Nanobody changes against a 4Fe-4S dicluster protein

The target is a 4Fe-4S dicluster domain-containing protein from Chloroflexota.

Target sequence: MQKQEEASMTCNDTRGPSITKLAPAKGRLVFDPQSCRTCRVCELVCSIFHEGVASPGLARLNIHFYEFEPENPVSATICHQCEDAPCIAACPADAMTREPDTGAVIILDHLCVGCMECRDACEWGVPKLHPALNIAIKCDLCSSRAGGPVCVEFCPVSGLALRYESEYYGQGRTHE

Starting nanobody, numbered sequentially: EVQLVESGGGLVQAGGSLRLSCVASGITLSGRANAWYRQPPGNERDWVATIYKDLTVYADSVKGRFTVSRDNAKNTLYLQMNSLEPEDTATYYCWDRKERIWGQGTLVTVSS

A model of the two together, with the target as the first chain:
């Protein structure tokens, strides 16, 4: 919901409240396919932390292995925490916002209508539909967790394959 | 000029029903994201319900009692409010996300 400090609403103003710009994410997940061992521990811990069950379909990142593509056999679907955040702009229910402390793009599930416009707006198709709840889910950098992204913490390749890097949007910052 | 005009508010006894209307001019509501908000006396404006295409979502406090709908032929957004409670007393506003505008509001008072 909008707050007076971030979005001012007055009884005499027929225009909607100003959307106060929130700071972009302070960092993002970075994936190195050359270092990845395709163990998918990151998917398991992600789904356990967010959903209480180990399920690739409920993980908010996914590792893909293509046995017969020798040049690029490994890839990941991971949110880039974009500074411009086209997923936020595309959300018709204003369910997508930035967490104030981390700047992570998050989905407020109680406001989400499940239309998946955010996935269509995302260059990498990252948001996925929760099959039981019919809402969108995506990586939020584990912003509610004091230890940060659980996938990074438990990656067995010691931060080489999957790591959290600060100041992801250096080029965007010069634009401002 | 784009305007949203709410109507249908009034005084109603607890357990009663009202239907609010929001007539849009200067825009076509079909296919847009629209919402109802309410501002209880002396409190902040709270989200009530959103409609986008055929999808709807409701605040927990009104789920099962309120229904948002849209009549494209009349370019009108509706909020059907059933089983009204004194806590539903507020000024109700309709909202258009694309233009980011509110209407003037319509007062609903629910007496115990």
């Amino acid at each position: 919901m909008q707050k007076q400090e971030e979005a001012s609403m007055t009884c005499n103003d027929t225009r909607g409240p100003s959307i106060t710009k929130l700071a972009p994410a302070k960092g993002r997940l970075v994936f190195d396919p050359q270092s990845c061992r395709t163990c998918r521990v990151c998917e398991l811990v992600c789904s356990i932390f967010h959903e209480g069950v180990a399920s690739p379909g409920l993980a908010r990142l996914n590792i893909h292995f293509y046995e017969f593509e020798p040049e690029n056999p490994v890839s990941a679907t991971i949110c880039h925490q974009c500074e411009d955040a086209p997923c936020i702009a595309a959300c018709p229910a204003d369910a997508m916002t930035r967490e104030p402390d981390t700047g992570a793009v998050i989905i407020l599930d109680h406001l989400c209508v499940g239309c998946m416009e955010c996935r269509d707006a995302c260059e990498w198709g990252v948001p996925k539909l929760h099959p039981a709840l019919n809402i969108a889910i995506k990586c939020d950098l584990c912003s509610s967790r004091a230890g940060g992204p659980v996938c990074v913490e438990f990656c067995p390749v010691s931060g080489l394959a999957l790591r959290y890097e600060s100041e992801y949007y250096g080029q965007g910052r010069t634009h401002e | 000029e784009v305007q949203l005009v709410e109507s249908g508010g009034g005084l109603v006894q607890a357990g009663g029903s009202l239907r609010l209307s929001c007539v849009a001019s200067g825009i076509t509501l079909s296919g847009r994201a629209n919402a109802w908000y309410r501002q209880p006396p002396g409190n902040e404006r709270d989200w009530v319900a959103t409609i986008y295409k055929d999808l709807t979502v409701y605040a927990d406090s009104v789920k099962g009692r309120f229904t948002v709908s849209r009549d494209n032929a009349k370019n009108t957004l509706y909020l059907q409010m059933n089983s009204l409670e004194p806590e539903d007393t507020a000024t109700y506003y309709c909202w258009d996300r694309k233009e980011r505008i509110w209407g003037q509001g319509t007062l609903v008072t629910v007496s115990s």

All structures and binding outcomes here are computed predictions, not measurements.

1. For the binder carrying leucine 55 to lysine and lysine 98 to arginine, predicted association is disfavored relative to the starting design, our first reference. Leu55 in CDR2 rests on the target's Val113 and Cys115, while Lys98 in CDR3 has no lasting contact. The variant cannot be placed reliably, so the cause is unclear.

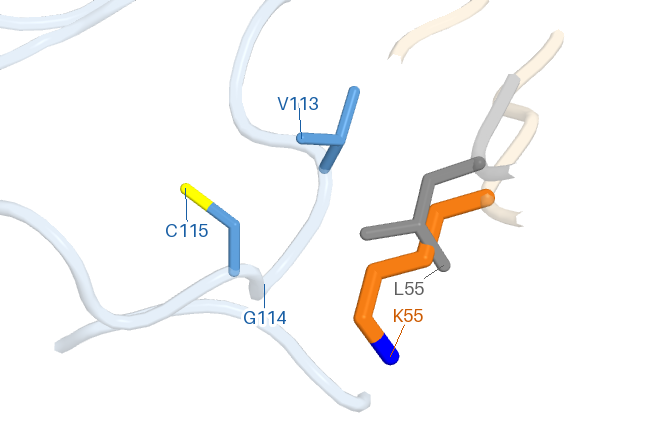
Leucine 55 to lysine near target Val113 and Cys115, with the old side chain gray, the new one orange and target residues blue. Dashes in these pictures mark polar contacts in a single prediction; the text goes by what most predictions agree on, which may be fewer bonds.

2. If we change glycine 31 to aspartate and valine 57 to histidine, the binder is expected to bind worse. Gly31 in CDR1 makes no consistent contact, but Val57 in CDR2 touches target Val113. No dependable pose emerges; a rigid, polar ring may fit poorly there, though the aspartate could also matter.

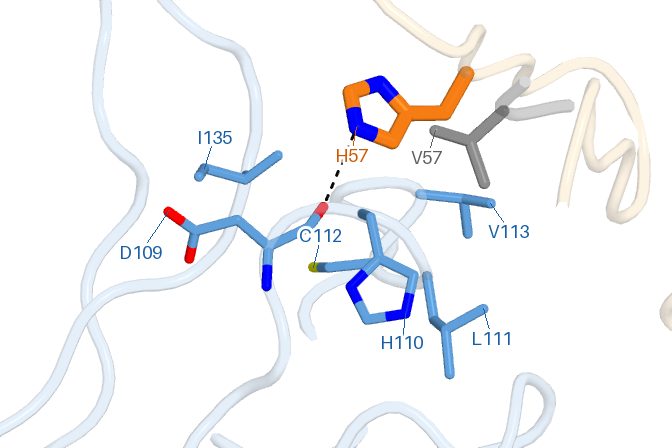
Valine 57 to histidine, beside target Asp109 through Val113.

3. Changing tyrosine 52 to serine in CDR2 and arginine 97 to serine in CDR3 weakens predicted binding. Tyr52 lies against target Pro92, Cys115 and Glu117, hydrogen bonding to the last. Arg97 forms a salt bridge with target Asp94 and hydrogen bonds to the backbone of Ala89 and Cys91. Serines are probably too short to replace these contacts, and the pose becomes uncertain.

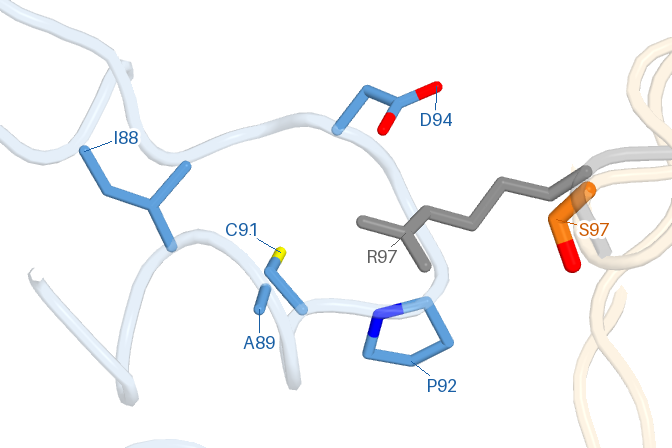
Arginine 97 to serine, overlaid on the earlier pose near target Ala89, Cys91 and Asp94.

4. Carrying valine 57 to alanine and isoleucine 101 to valine, the binder is predicted to attach about as firmly, so the reference stays. Ala57 still reaches target Val113, and position 101 in CDR3 loses only a glancing touch with target Arg15. Neither site seems to need the extra bulk.

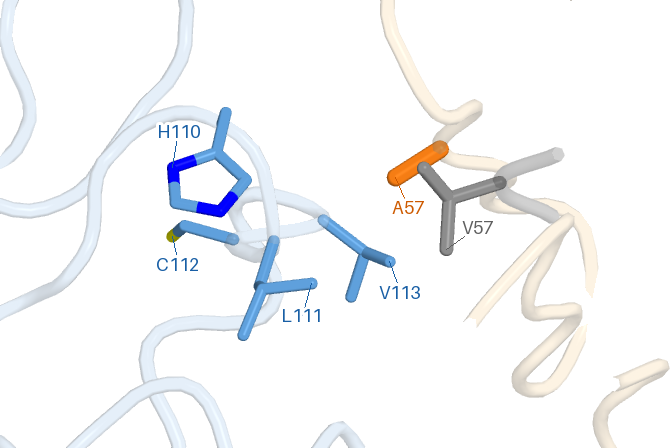
Valine 57 to alanine, beside target His110 through Val113.

5. Tyrosine 52 to phenylalanine and isoleucine 101 to leucine on the binder: computed binding goes down against the reference. Phenylalanine keeps the ring but lacks the hydroxyl for bonding to target Glu117. With Ile101 hardly touching the target, that loss is the likelier cause, although there is no trustworthy pose to check.

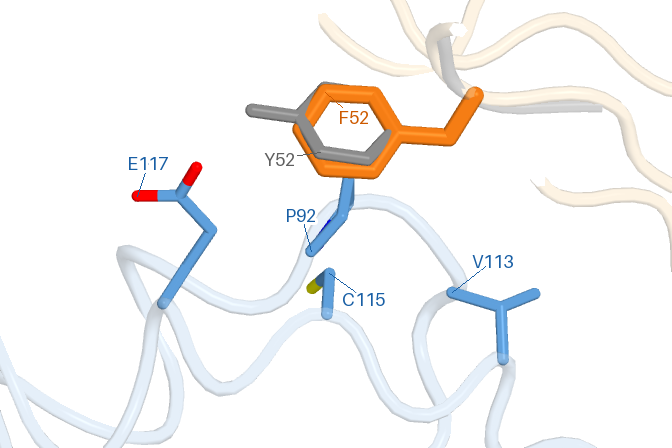
Tyrosine 52 to phenylalanine, overlaid on the earlier pose near target Pro92 and Glu117.

6. With valine 57 to lysine and isoleucine 101 to methionine, modelled association is favored, and both changes enter the reference. The pose shifts, and position 57 trades target Val113 for His110 and Cys112, hydrogen bonding to the Cys112 backbone. Met101 has no stable contact. Lysine's reach and donor tip plausibly explain the gain, but this step does not isolate them.

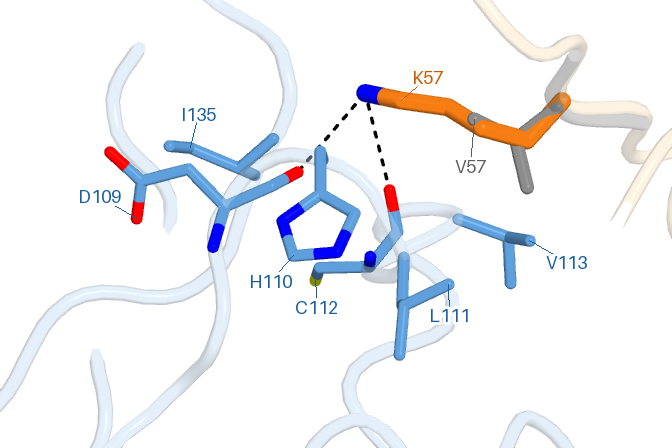
Valine 57 to lysine, with target His110, Cys112 and Val113.

7. If we change tyrosine 52 to valine and leucine 55 to isoleucine, the binder is predicted to bind far worse, with no settled pose. The original pair covers target Pro92, Val113, Cys115 and Glu117. Both replacements are hydrophobic, which suggests that this patch also needs the shape or hydrogen bonding of the originals.

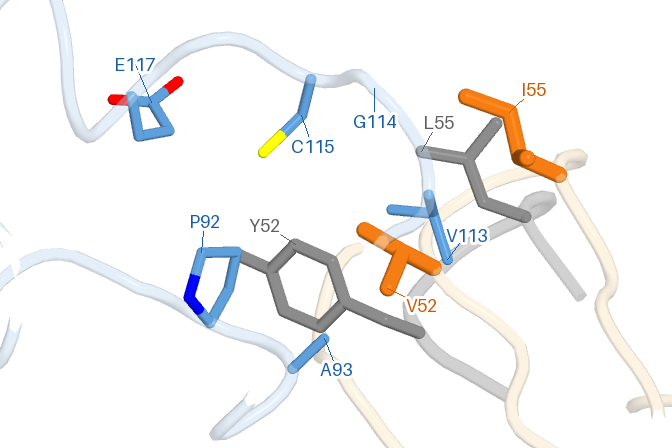
Tyrosine 52 to valine and leucine 55 to isoleucine, facing target Pro92, Val113, Cys115 and Glu117.

8. Within CDR2, changing tyrosine 52 to arginine and leucine 55 to phenylalanine greatly weakens predicted binding. Arginine could in principle pair with target Glu117, but no reliable complex supports that. It may be a poor substitute for a ring against target Pro92, and phenylalanine may crowd Val113 and Cys115.

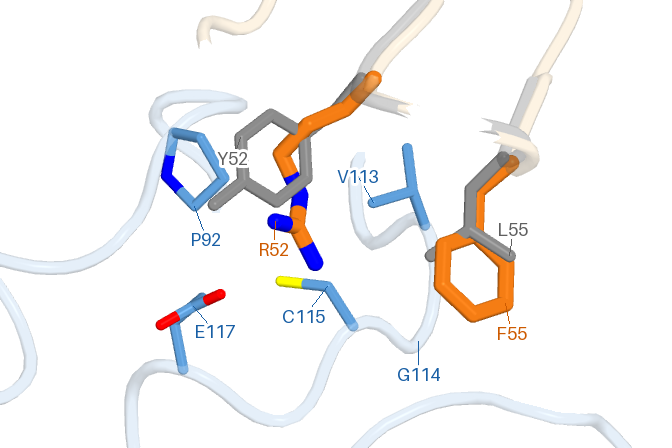
Tyrosine 52 to arginine and leucine 55 to phenylalanine, overlaid on the earlier pose near target Pro92, Val113 and Glu117.

9. Carrying leucine 55 to alanine and arginine 100 to valine, the binder is expected to attach far less firmly. In the reference, Arg100 of CDR3 hydrogen bonds to the target's Pro17 backbone and touches Ser18. A valine side chain cannot make that bond, and alanine offers target Val113 less surface. Either could matter, as the variant's placement is uncertain.

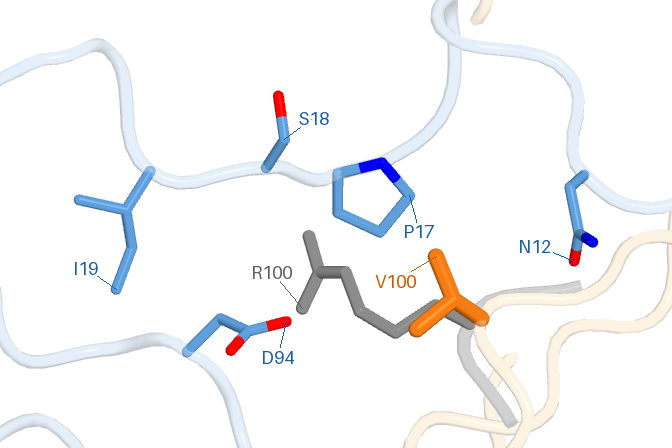
Arginine 100 to valine, overlaid on the earlier pose near target Pro17 and Ser18.

10. Tyrosine 52 to arginine and lysine 57 to arginine on the binder: predicted binding falls steeply, leaving no clear pose. Position 57 keeps its charge, though the broader tip may fit the target's Cys112 backbone less well. Losing Tyr52, as in step 8, is the stronger suspect.

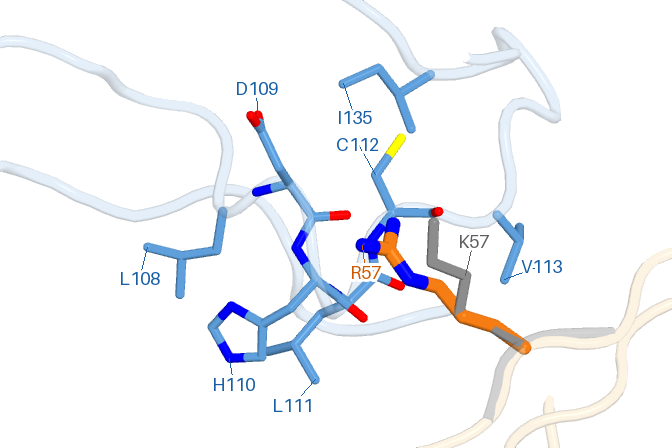
Lysine 57 to arginine, overlaid on the earlier pose near target His110 and Cys112.

11. For the binder carrying leucine 55 to proline and arginine 97 to tyrosine, computed association is strongly disfavored. Leucine's contacts with target Val113 and Cys115 are given up, as is the Arg97 salt bridge to target Asp94. Proline also restricts the backbone and could distort CDR2. Without a credible pose, this step alone cannot separate these effects.

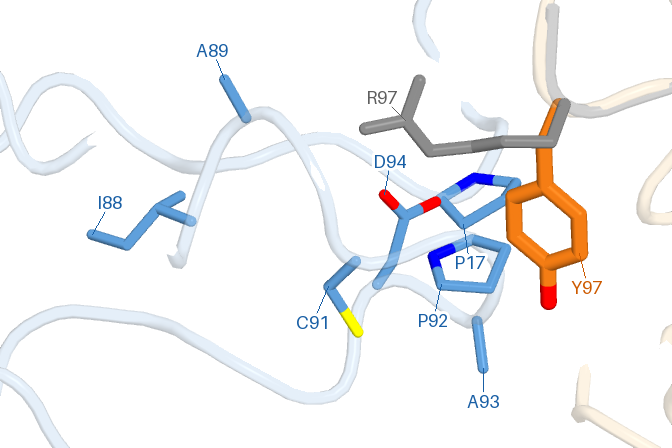
Arginine 97 to tyrosine, overlaid on the earlier pose near target Pro92 through Asp94.

12. If we change arginine 97 to tyrosine and arginine 100 to lysine, the binder is predicted to bind far better, and it becomes the reference. In a shifted pose, Tyr97 lies along target Pro92, Ala93 and Asp94, while Lys100 takes over the salt bridge to Asp94. Tyr52 also gains contact with target Val113. The pair seems to divide the work, with a ring covering the loop and a cation meeting its charge.

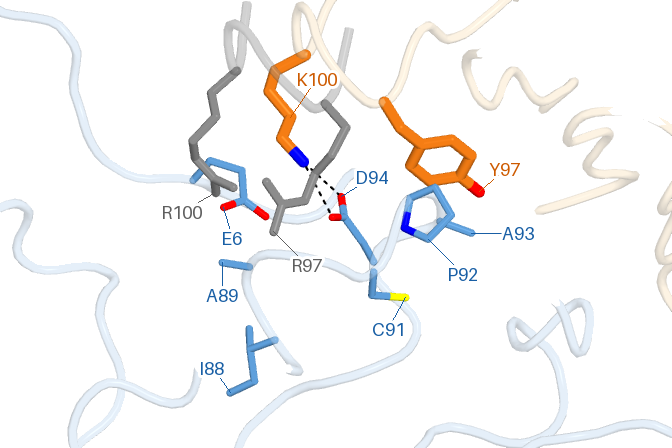
Arginine 97 to tyrosine and arginine 100 to lysine, with target Pro92 through Asp94.

13. Changing leucine 55 to lysine in CDR2 and lysine 100 to arginine in CDR3 strengthens predicted binding, and both are carried forward. Lys55 retains target Val113 but loses Cys115. Arg100 keeps the bridge to target Asp94, touches Ile19, bonds to the Pro17 backbone and adds a main-chain hydrogen bond with Gly16. That network may drive the gain, though Lys55 could contribute. This design differs from the step 11 variant only at position 55, so proline is the liability in that comparison.

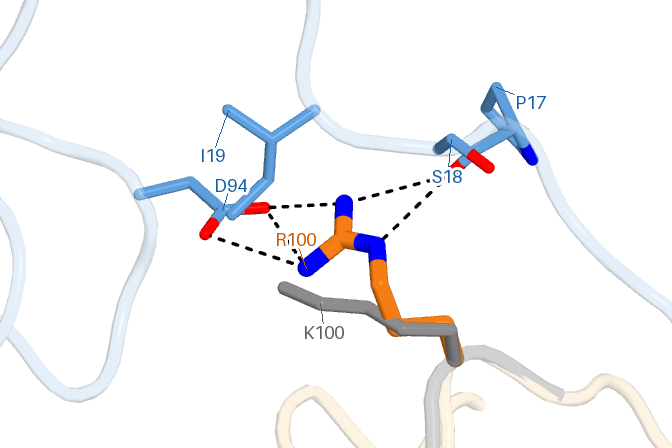
Lysine 100 to arginine near target Pro17, Ile19 and Asp94, with the old binder overlaid on the new pose.

14. Carrying tyrosine 52 to valine and tyrosine 97 to leucine, the binder is expected to attach far less firmly. Both rings touching target Pro92 disappear, along with the hydroxyl that serves Glu117. No convincing pose remains, suggesting that aliphatic side chains cannot stand in for this aromatic pair.

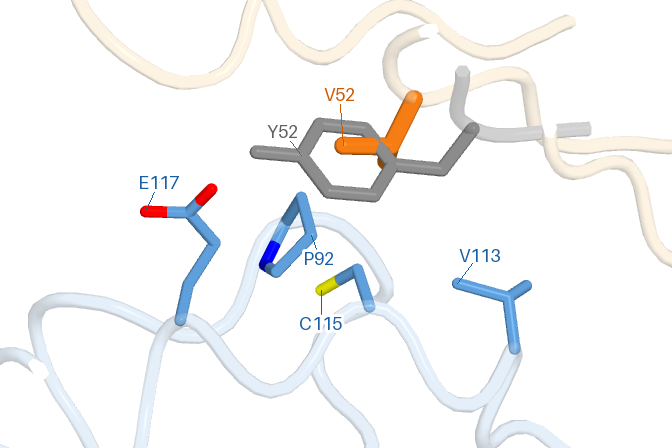
Tyrosine 52 to valine, with target Pro92, Val113, Cys115 and Glu117.

15. Tyrosine 97 to phenylalanine and arginine 100 to serine on the binder: modelled binding drops far below the reference. Phe97 still meets target Ala93 and Asp94 but loses Pro92. Ser100 keeps none of the arginine's contacts, leaving target Asp94 without its salt bridge. That looks like the larger loss, although the missing hydroxyl at 97 may count too.

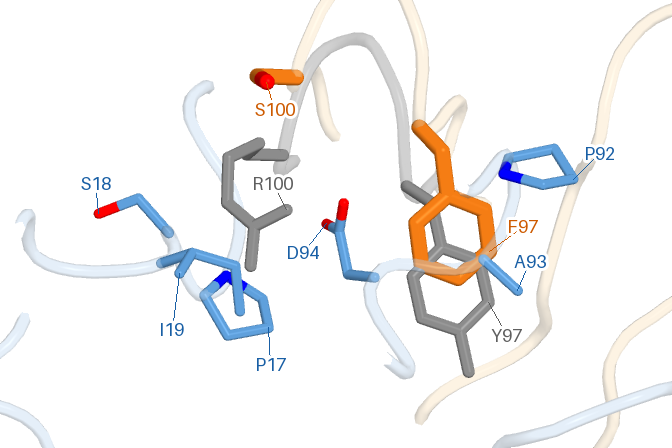
Arginine 100 to serine and tyrosine 97 to phenylalanine, with target Pro17, Ile19, Pro92 and Asp94.

16. With tyrosine 52 to valine and arginine 100 to tyrosine, predicted association is heavily disfavored relative to the reference. Valine cannot hydrogen bond to target Glu117 as Tyr52 does, and Tyr100 has no positive charge for target Asp94. The binder cannot be positioned with confidence, plausibly because two anchors go at once.

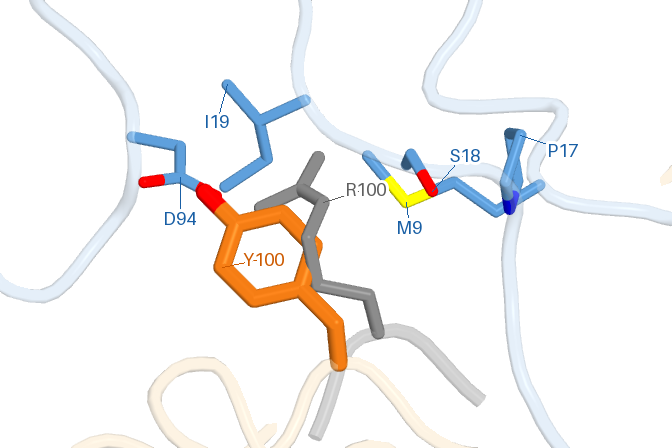
Arginine 100 to tyrosine, near target Pro17, Ile19 and Asp94.

17. If we change alanine 33 to phenylalanine and arginine 100 to lysine, the binder is expected to bind far worse, with no defined pose. Ala33 in CDR1 sits against target Pro92, which both tyrosines also touch. Since Lys100 is accommodated in step 12, crowding by the new ring is the likelier main cause.

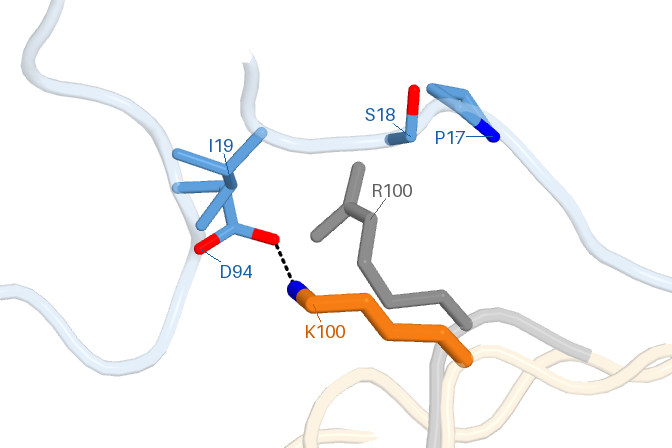
Arginine 100 to lysine, near target Pro17, Ile19 and Asp94.

18. Changing serine 30 to lysine in CDR1 and lysine 57 to histidine in CDR2 sharply weakens computed binding. Ser30 has no persistent contact, whereas Lys57 now hydrogen bonds to the backbone of target Asp109 and Cys112. The pose is unresolved, but histidine may be too short and rigid here, consistent with step 2.

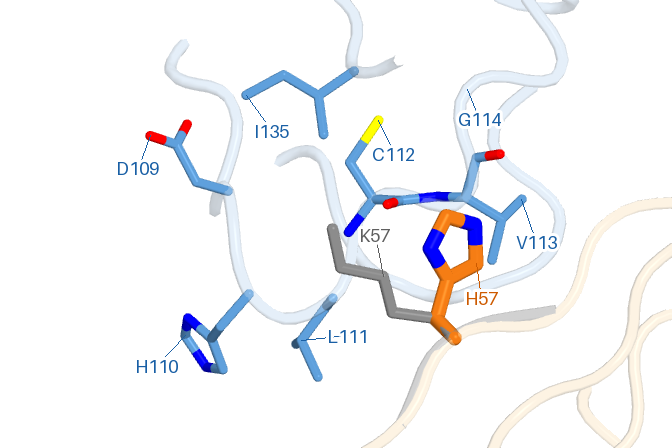
Lysine 57 to histidine, overlaid on the earlier pose near target Asp109, His110 and Cys112.

The best design comes from step 13. Its net changes are leucine 55 to lysine, valine 57 to lysine, arginine 97 to tyrosine and isoleucine 101 to methionine. It is predicted to bind far better than the start, with moderate confidence in the modelled interface.

Final sequence: EVQLVESGGGLVQAGGSLRLSCVASGITLSGRANAWYRQPPGNERDWVATIYKDKTKYADSVKGRFTVSRDNAKNTLYLQMNSLEPEDTATYYCWDYKERMWGQGTLVTVSS

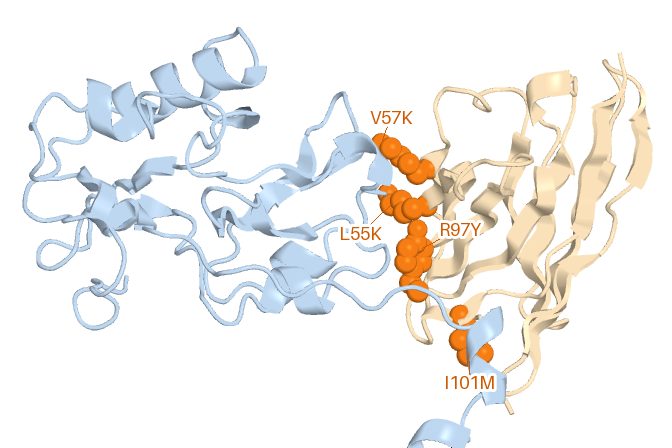
The final complex, with the target pale blue, the binder pale orange and side chains that differ from the start as orange spheres.

Against this target, the predictions favor tyrosines at binder positions 52 and 97 around target Pro92, with Tyr52 also bonding to Glu117, and a small residue at binder position 33. They favor long cations where partners are within reach: Arg100 for target Asp94 and the Pro17 backbone, and Lys57 for the backbone of target Asp109 and Cys112. Binder position 55 accommodates leucine or, in the final setting, lysine against target Val113. Other contacts persist untested: binder Lys53 pairs with target Glu117, Trp47 and Thr50 meet target Leu111 and Val113, and Trp95 and Trp102 cover the target loop around Gly16.

On the binder, the predictions argue against replacing Tyr52, and against bulk at 33, proline at 55, histidine at 57 or an uncharged residue at 100. Because the changes come in pairs, most of these preferences are inferences, and a side chain is best judged together with its neighbors.